Scientist: The target is a DUF1844 domain-containing protein from Acidobacteriota.

Target sequence: MSEHDHHLPPATFEFLVLSLRVQAEIHLGLYPAPDGATADINVARHTIDLLAVLQAKTKGNLSIEEQRLLDNTLTELRFRFVQASQASRPPQPAEHKPEEQTEPPAQAEPPASNG

Starting minibinder sequence: SEFIEEAIKRDQAYLFFKTFQYYATKHQLEKEGSEEAKKKIKKIEKSFKKSKKAIEKAIEKLEKELAALQ

Structure prediction before any mutation:
């Protein structure tokens, strides 16, 4: 029988990097998973570490385009990982309070917290 | 159309990774050979089959959208 799945990608270094990049991006929450999987920042970190291993193990053996792709991928993912890690931290109490209060209708002036 | 083509490529890459993850996990469980490992293999197989179908449907939808732009 002929192949039932025509979605198999090419066996290239570029596609290997793309597959790891997409895994990391989904788990950083940059776009939704097509199967509805929940983003997991620990999986993203692990995937970034795998890309770093590829970078170390392929040094000196990549074309200029392949090396640029891998280096740019790691730089961007590391930046996004820091952003996602900061977004996961517990929020600090803010001096700015929500202005929707059920105060008596004695005033309509918004409170000035810090001018 | 470049946007849709990029989305297709991303979903294909995601499917590839999910497929790799499934077979690697199955292989590890087969090495264990316990009854619990056999039960886990059945569970991950069901989960993978569902995920694969969902991703394939997402790709098919994008392919139809791309064809409609031509």
């Amino acid at each position: 029988m002929s192949e039932h799945d025509h979605h198999l990608p090419p066996a290239t270094f570029e596609f290997l990097v793309l597959s790891l990049r997409v895994q990391a991006e989904i788990h950083l929450g940059l776009y939704p998973a097509p199967d509805g999987a929940t983003a997991d920042i620990n999986v993203a970190r692990h995937t970034i570490d795998l890309l770093a291993v590829l970078q170390a193990k392929t040094k000196g053996n990549l074309s200029i385009e392949e090396q640029r792709l891998l280096d740019n991928t790691l730089t961007e993912l590391r930046f996004r990982f820091v952003q996602a890690s900061q977004a996961s931290r517990p929020p600090q109490p803010a001096e700015h309070k929500p202005e929707e209060q059920t105060e008596p209708p004695a005033q309509a002036e918004p409170p000035a917290s810090n001018g | 159309s470049e946007f849709i083509e990029e989305a297709i490529k991303r979903d294909q890459a995601y499917l590839f990774f999910k497929t790799f993850q499934y077979y690697a996990t199955k292989h590890q469980l087969e090495k264990e050979g316990s009854e619990e490992a056999k039960k886990k293999i059945k569970k991950i197989e069901k989960s993978f089959k569902k995920s694969k179908k969902a991703i394939e449907k997402a790709i098919e939808k994008l392919e139809k959208e791309l064809a409609a732009l031509q």

All structures and binding outcomes here are computed predictions, not measurements.

Round 1 is Ile55Phe/Ala58Phe, in the binder's second helix. Ile55 rests on target Pro34 and Asp35, and Ala58 grazes Pro34. What happens?

Colleague: Predicted binding is greatly reduced, so the starting sequence remains the working design. The variant cannot be placed reliably on the target. Two added rings may be too bulky beside this target loop, though their effects are not separated.

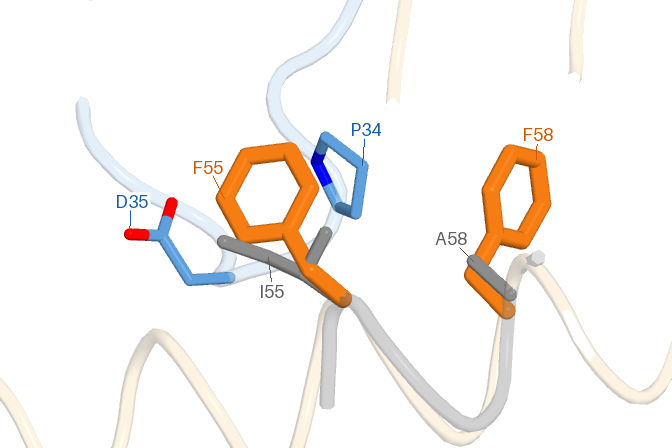
Ile55Phe/Ala58Phe, with old side chains in gray, new ones in orange, and target Pro34 and Asp35 in blue. These views use one predicted model apiece and draw its polar contacts as dashes; the text goes by what most predictions agree on, which may be fewer bonds.

Scientist: Round 2 is Arg10Ile/Phe16Tyr/Thr25Gln, in the first helix. Binder Arg10 touches target Val22 and Tyr31, Phe16 touches target Pro9, Phe15 and Ser19, and Thr25 has no lasting contact.

Colleague: This is a poorer predicted binder. Ile10 keeps both partners, but Tyr16 loses target Ser19, and binder Ala13 loses target Val22. Looser packing may be responsible.

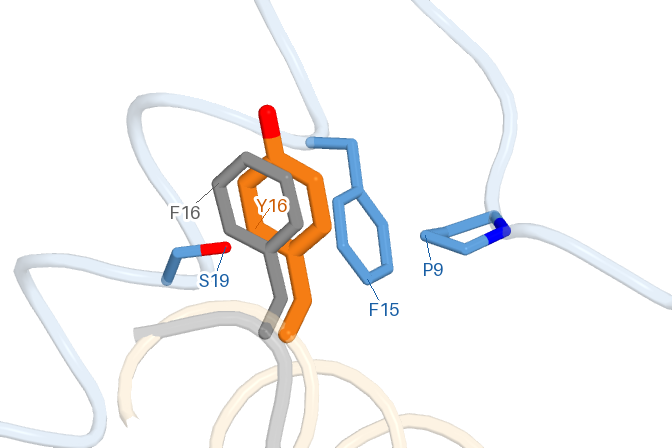
Phe16Tyr beside target Pro9, Phe15 and Ser19.

Scientist: What about round 3, Arg10Ile/Phe16Ala, which replaces those same two contacting residues?

Colleague: It is predicted to bind worse. Ile10 retains only target Val22, and Ala16 only target Pro9. Alanine probably leaves target Phe15 less covered, although losing the arginine could also matter.

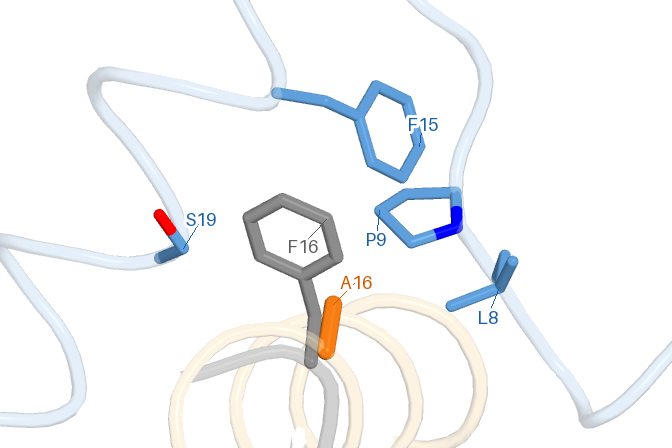
Phe16Ala with target Pro9, Phe15 and Ser19.

Scientist: Round 4 is Phe17Val alone. This first-helix ring lies against target Leu20 and Gln23.

Colleague: Predicted binding is improved, and this becomes the working design. Val17 sits against target Ser19 and Gln23, while binder Gln21 gains a hydrogen bond to Gln23. The smaller side chain plausibly gives the two glutamines room to meet.

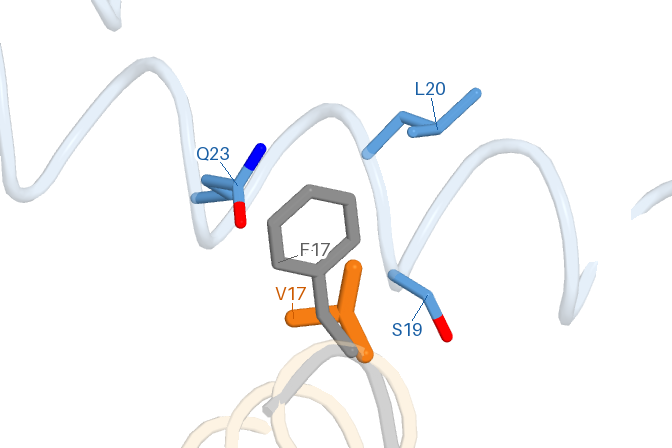
Phe17Val among target Ser19, Leu20 and Gln23.

Scientist: Round 5, Ile55Trp, returns to the isoleucine on target Pro34 and Asp35. How does it fare?

Colleague: It brings a large predicted loss, with no dependable bound arrangement. Together with round 1, this single mutation suggests that the site cannot accommodate a large aromatic group.

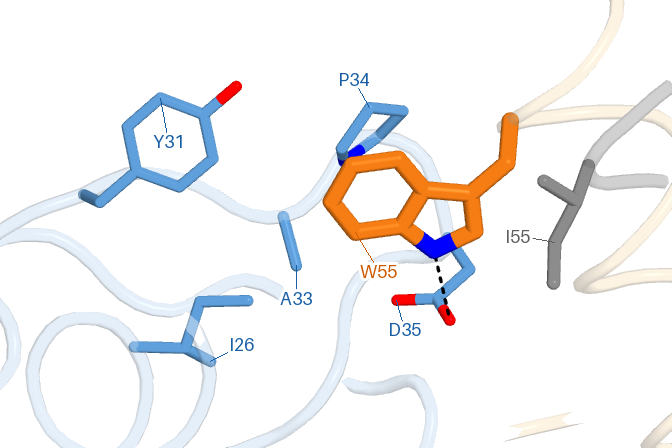
Ile55Trp near target Ala33, Pro34 and Asp35.

Scientist: Round 6 is Lys9Leu/Ser47Lys. Binder Lys9 leans on target Leu18 from the first helix, while Ser47, in the second, has no regular partner.

Colleague: Predicted binding is essentially unchanged, and neither mutation is kept. Leu9 reaches target Phe15 as well as Leu18, so added hydrophobic contact need not bring a predicted gain.

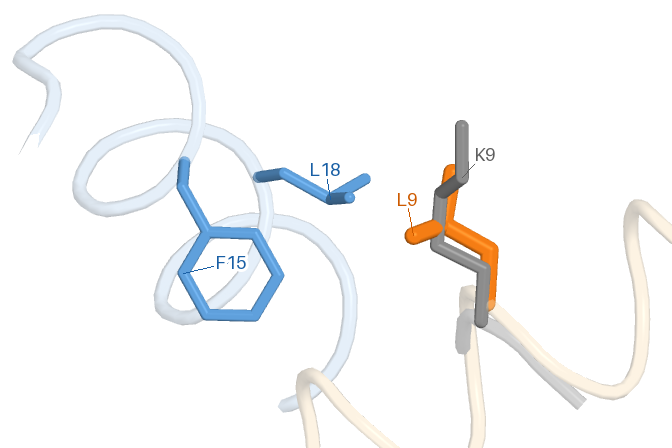
Lys9Leu beside target Phe15 and Leu18.

Scientist: In round 7, Lys18Ser/Ile55Val/Glu63Arg, binder Lys18 starts with a salt bridge to target Asp35, Ile55 touches target Pro34 and Asp35, and Glu63 has no consistent contact.

Colleague: The variant is predicted to bind far more weakly, and its placement is uncertain. Serine cannot pair charges with aspartate, and valine offers less packing surface, so either could loosen the hold on the loop. The charge reversal at 63 may contribute too.

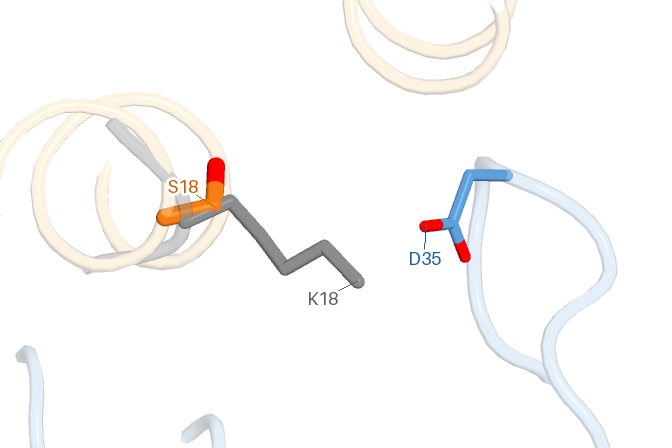
Lys18Ser near target Asp35, with the variant overlaid on the earlier design's pose.

Scientist: Round 8 is Gln21Met, at the binder glutamine that hydrogen-bonds to target Gln23.

Colleague: Predicted binding falls sharply, and no trustworthy complex emerges. Methionine is similar in size but lacks the amide, which points to the hydrogen bond as important.

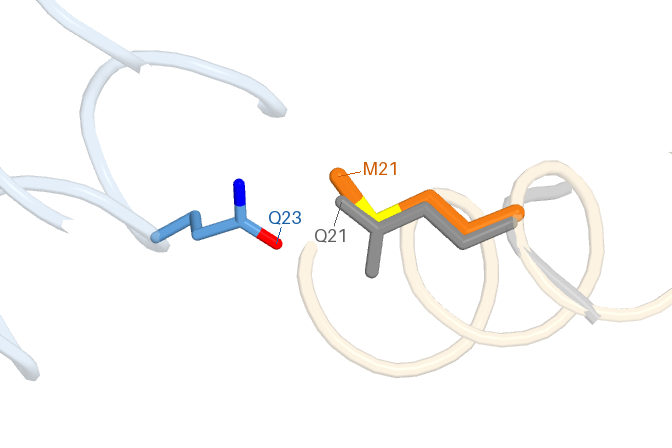
Gln21Met near target Gln23, with the variant superimposed on the earlier pose.

Scientist: Round 9 is Arg10Ile/Val17Phe/Ala58Glu. Binder Arg10 meets target Val22 and Tyr31, Val17 meets target Ser19 and Gln23, and Ala58 skims target Pro34.

Colleague: That is a predicted loss. Ile10 and Glu58 keep the same contacts, but Phe17 returns to target Leu20 and Gln23, and binder Gln21 loses its hydrogen bond. This mirrors round 4, supporting the idea that the ring obstructs that bond.

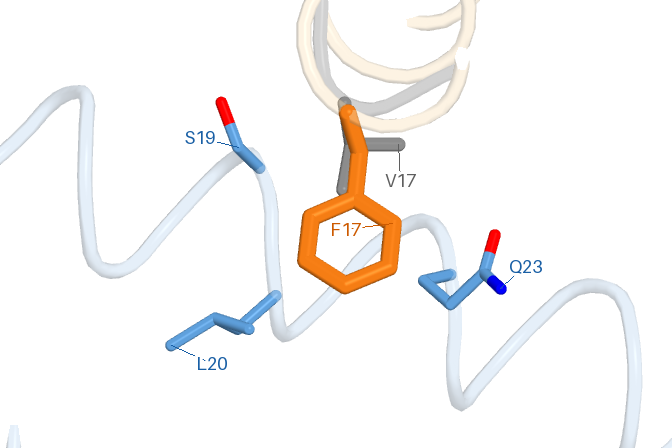
Val17Phe with target Ser19, Leu20 and Gln23.

Scientist: And Ser51Thr, in round 10? This second-helix serine nestles against target Asp35 and hydrogen-bonds to it.

Colleague: Predicted binding is reduced. Thr51 preserves both interactions, but binder Lys18 loses its salt bridge to Asp35. The extra methyl group may disturb how the aspartate sits between its partners.

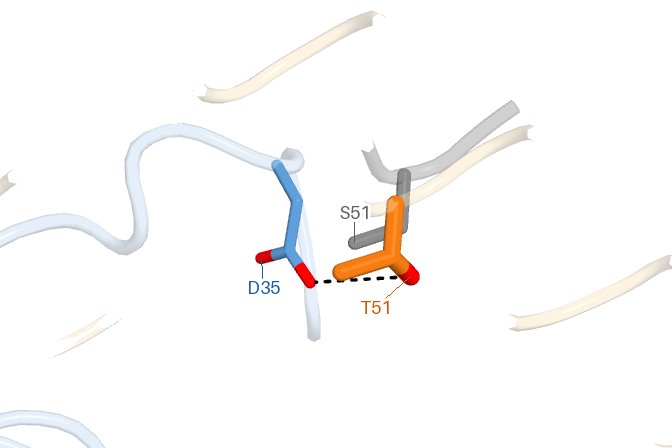
Ser51Thr next to target Asp35.

Scientist: Round 11 is Lys52His/Ala54Tyr/Glu63Ser, all in the second helix. Binder Lys52 brushes target Asp5, Ala54 lies on target Asp35, and Glu63 has no stable partner.

Colleague: The result is a poorer predicted binder. His52 and Ser63 make no lasting contact, and Tyr54 still touches Asp35. These contacts do not clearly explain the loss.

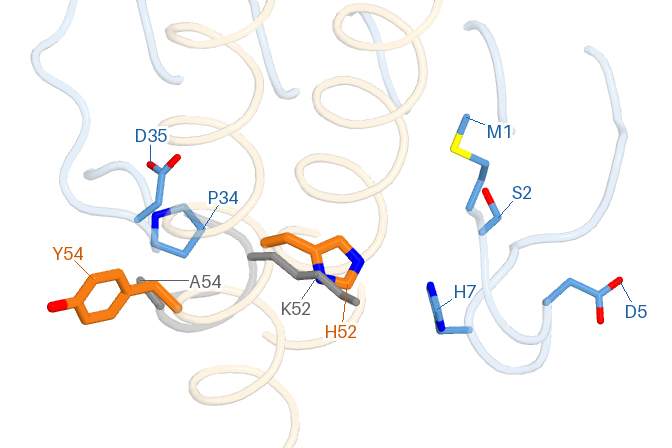
Lys52His/Ala54Tyr with target Asp5, His7, Pro34 and Asp35.

Scientist: Round 12, Lys52Leu/Ala54Trp/Ile59Leu, changes the same lysine and alanine, plus a binder isoleucine with no persistent target contact.

Colleague: It is predicted to bind much worse. The binder shifts: Leu52 touches target His7, binder Glu56 hydrogen-bonds to it, and Leu59 meets target His6. Trp54 only grazes target Pro34, and binder Lys9 leaves target Leu18. Tryptophan may push the helix off Asp35, with the new contacts failing to compensate.

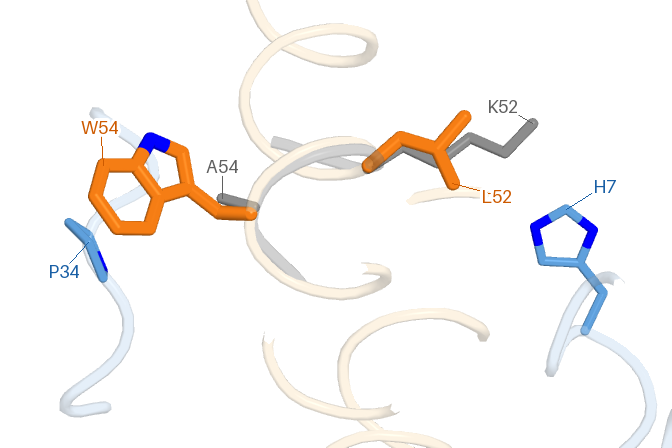
Lys52Leu/Ala54Trp near target His7 and Pro34, with the old binder overlaid on the new pose.

Scientist: Round 13 is Arg10Trp/Ala54Arg. The old arginine contacts target Val22 and Tyr31, and the alanine contacts target Asp35.

Colleague: This pair is predicted to bind more weakly. Trp10 keeps both partners and adds target Ile26, while Arg54 stays on Asp35 and hydrogen-bonds to its backbone. The richer contacts leave the outcome unexplained.

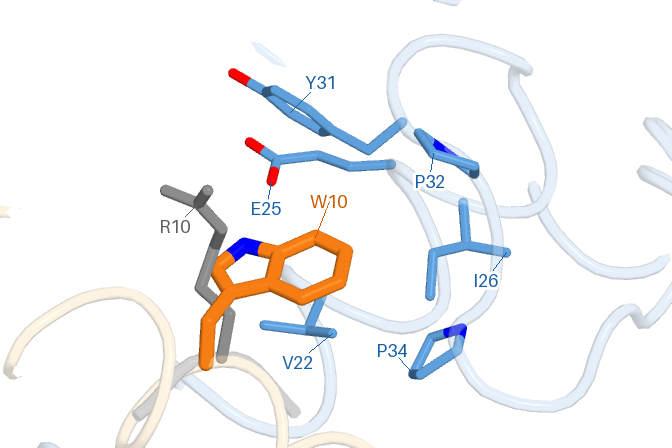
Arg10Trp among target Val22, Ile26 and Tyr31.

Scientist: Round 14 is Lys9Thr/His27Glu, in the first helix. Binder Lys9 rests on target Leu18, and His27 has no regular contact.

Colleague: It is predicted to bind more tightly, so both mutations join Phe17Val in the working design. Thr9 only brushes Leu18, and Glu27 has no steady partner. The contacts offer no explanation, and neither mutation can be credited alone.

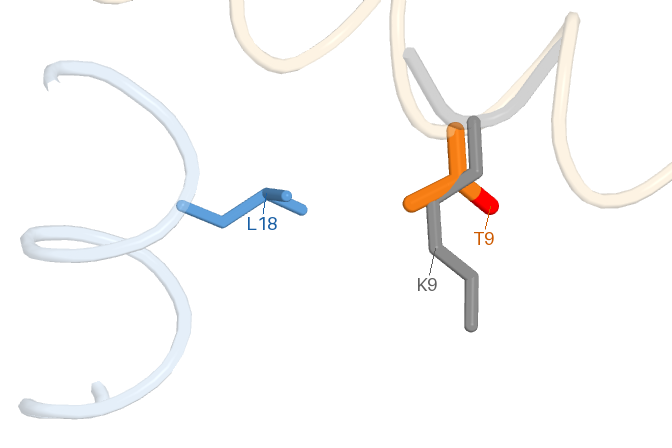
Lys9Thr beside target Leu18.

Scientist: Round 15 is Tyr14Ile/Val17Arg. From the first helix, Tyr14 touches target Val22, Ile26, Ala33, Pro34 and Asp35, hydrogen-bonding to the aspartate. Binder Val17 touches target Ser19 and Gln23.

Colleague: The predicted loss is large, and the binder moves. Ile14 loses Ala33 and Asp35, including the hydrogen bond, while Arg17 keeps its neighbours and adds a hydrogen bond to Gln23. Tyrosine's reach and hydroxyl probably help it grip the target's helix and loop together, though arginine's bulk could also hurt.

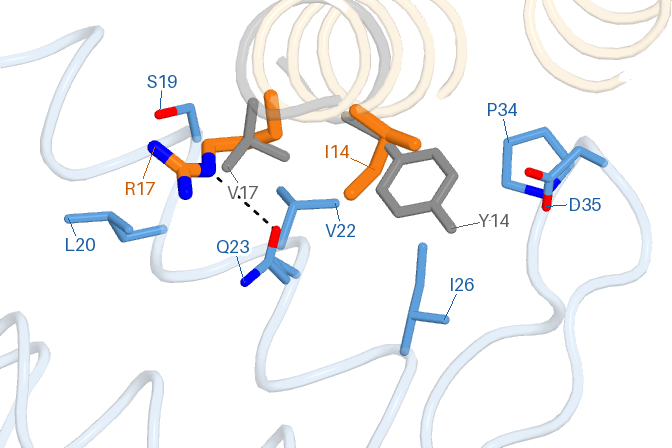
Tyr14Ile/Val17Arg with target Ser19, Val22, Gln23, Ile26, Pro34 and Asp35.

Scientist: Round 16 is Phe16Leu/Gln21His/Ile55Leu. Binder Phe16 now covers target Phe15 and Ser19, Gln21 bonds to target Gln23, and Ile55 meets target Pro34 and Asp35.

Colleague: Predicted binding is reduced. Leu16 keeps both contacts, but His21 loses Gln23 and Leu55 retains only Pro34. Either missing interaction could account for it.

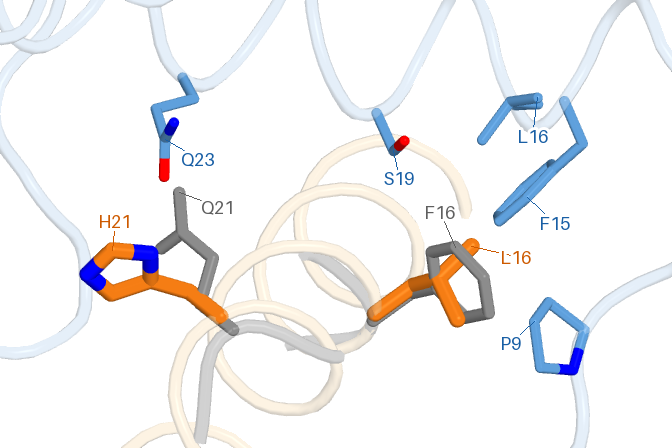
Phe16Leu/Gln21His near target Phe15, Ser19 and Gln23.

Scientist: What of round 17, Phe3Met/Gln21Asn/Glu45Lys? Of these binder residues, only Gln21 has a consistent contact, its hydrogen bond to target Gln23.

Colleague: This is a better predicted binder, and all three mutations enter the working design. Asn21 keeps the hydrogen bond, while Met3 and Lys45 have no lasting contacts. A shorter amide may give up less flexibility on binding, but its contribution is not isolated.

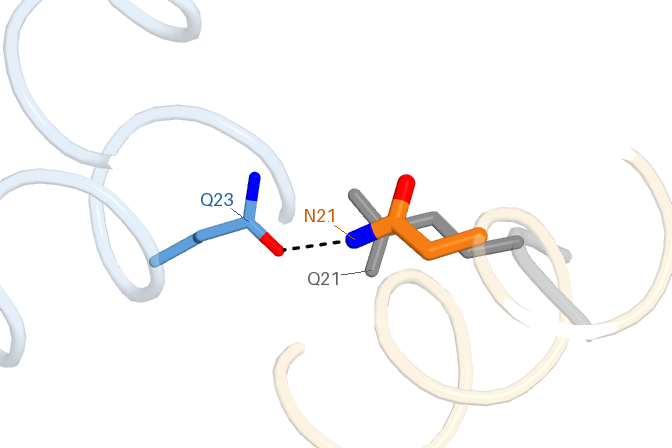
Gln21Asn beside target Gln23.

Scientist: Round 18 is Tyr14Asn/Asn21Leu/Ser51Asn. Binder Tyr14 spans the target's helix and loop, it and Ser51 hydrogen-bond to target Asp35, and Asn21 bonds to target Gln23.

Colleague: It is predicted to bind far worse. Asn14 touches only target Ile26, Leu21 hardly reaches Gln23, and Asn51 lies against Asp35 without bonding. Losing those hydrogen bonds along with the ring's packing is the likely cause.

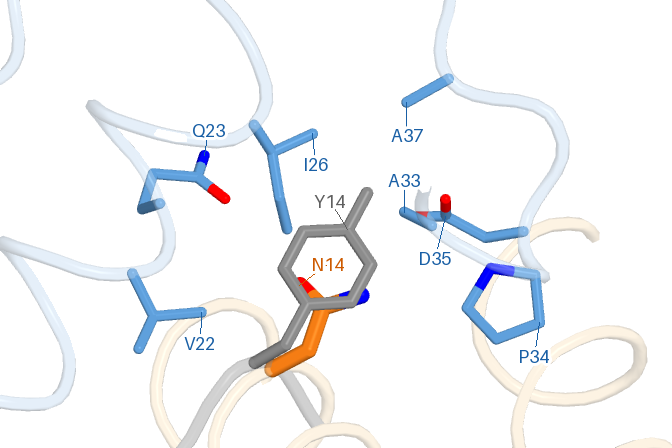
Tyr14Asn with target Val22, Ile26, Ala33, Pro34 and Asp35.

Scientist: Round 19 is Ala13Gln/Val17Arg. Binder Ala13 tucks against target Phe15, Leu18 and Ser19, with a backbone hydrogen bond to that serine. Binder Val17 contacts target Ser19 and Gln23.

Colleague: Predicted binding is greatly reduced, with no reliable placement, so the working design stands. Longer side chains probably crowd the target helix. Both variants containing Arg17 fare badly, but neither tests it alone.

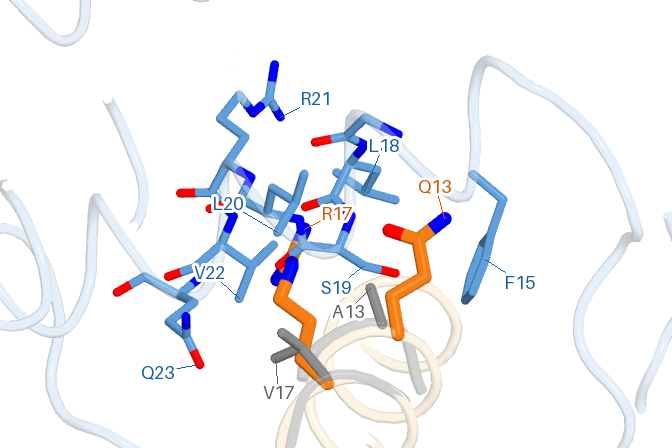
Ala13Gln/Val17Arg near target Phe15, Leu18, Ser19 and Gln23, with the variant overlaid on the earlier pose.

Scientist: Which design comes out best overall?

Colleague: The one carrying Phe3Met/Lys9Thr/Phe17Val/Gln21Asn/His27Glu/Glu45Lys. It is predicted to bind far better than the start, with a confidently modelled interface.

Final sequence: SEMIEEAITRDQAYLFVKTFNYYATKEQLEKEGSEEAKKKIKKIKKSFKKSKKAIEKAIEKLEKELAALQ

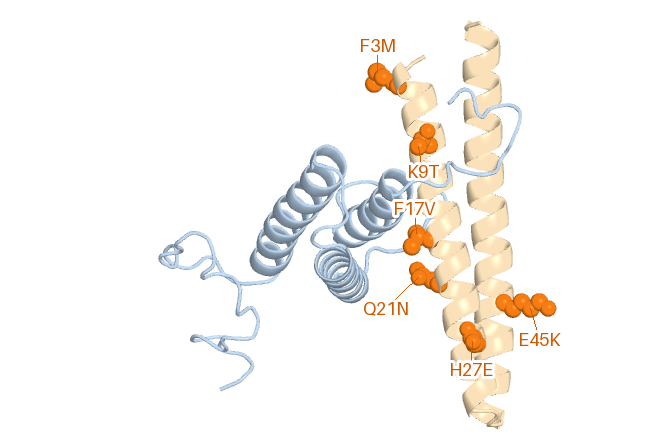
The final complex, with the target in pale blue, the binder in pale orange, and side chains that differ from the start as orange spheres.

Scientist: So what does this target want from a binder?

Colleague: Along the target helix, the predictions favor small binder residues, Ala13 and Val17, with Phe16 covering target Phe15 and Arg10 lying on target Val22 and the loop's Tyr31. They also favor an amide at binder position 21, asparagine or glutamine, that hydrogen-bonds to target Gln23.

At the target loop, they favor surrounding Asp35 with hydrogen bonds from binder Tyr14 and Ser51, a salt bridge from Lys18, and compact packing from Ala54 and Ile55, which also touches target Pro34.

Single mutations argue against phenylalanine at binder position 17, methionine at 21, threonine at 51 and tryptophan at 55. Combined mutations suggest, less firmly, avoiding bulk at 13 and 54 and keeping Arg10, Tyr14, Phe16 and Lys18. Overall, the predictions favor preserving the close fit and polar pairings over adding contacts with larger side chains.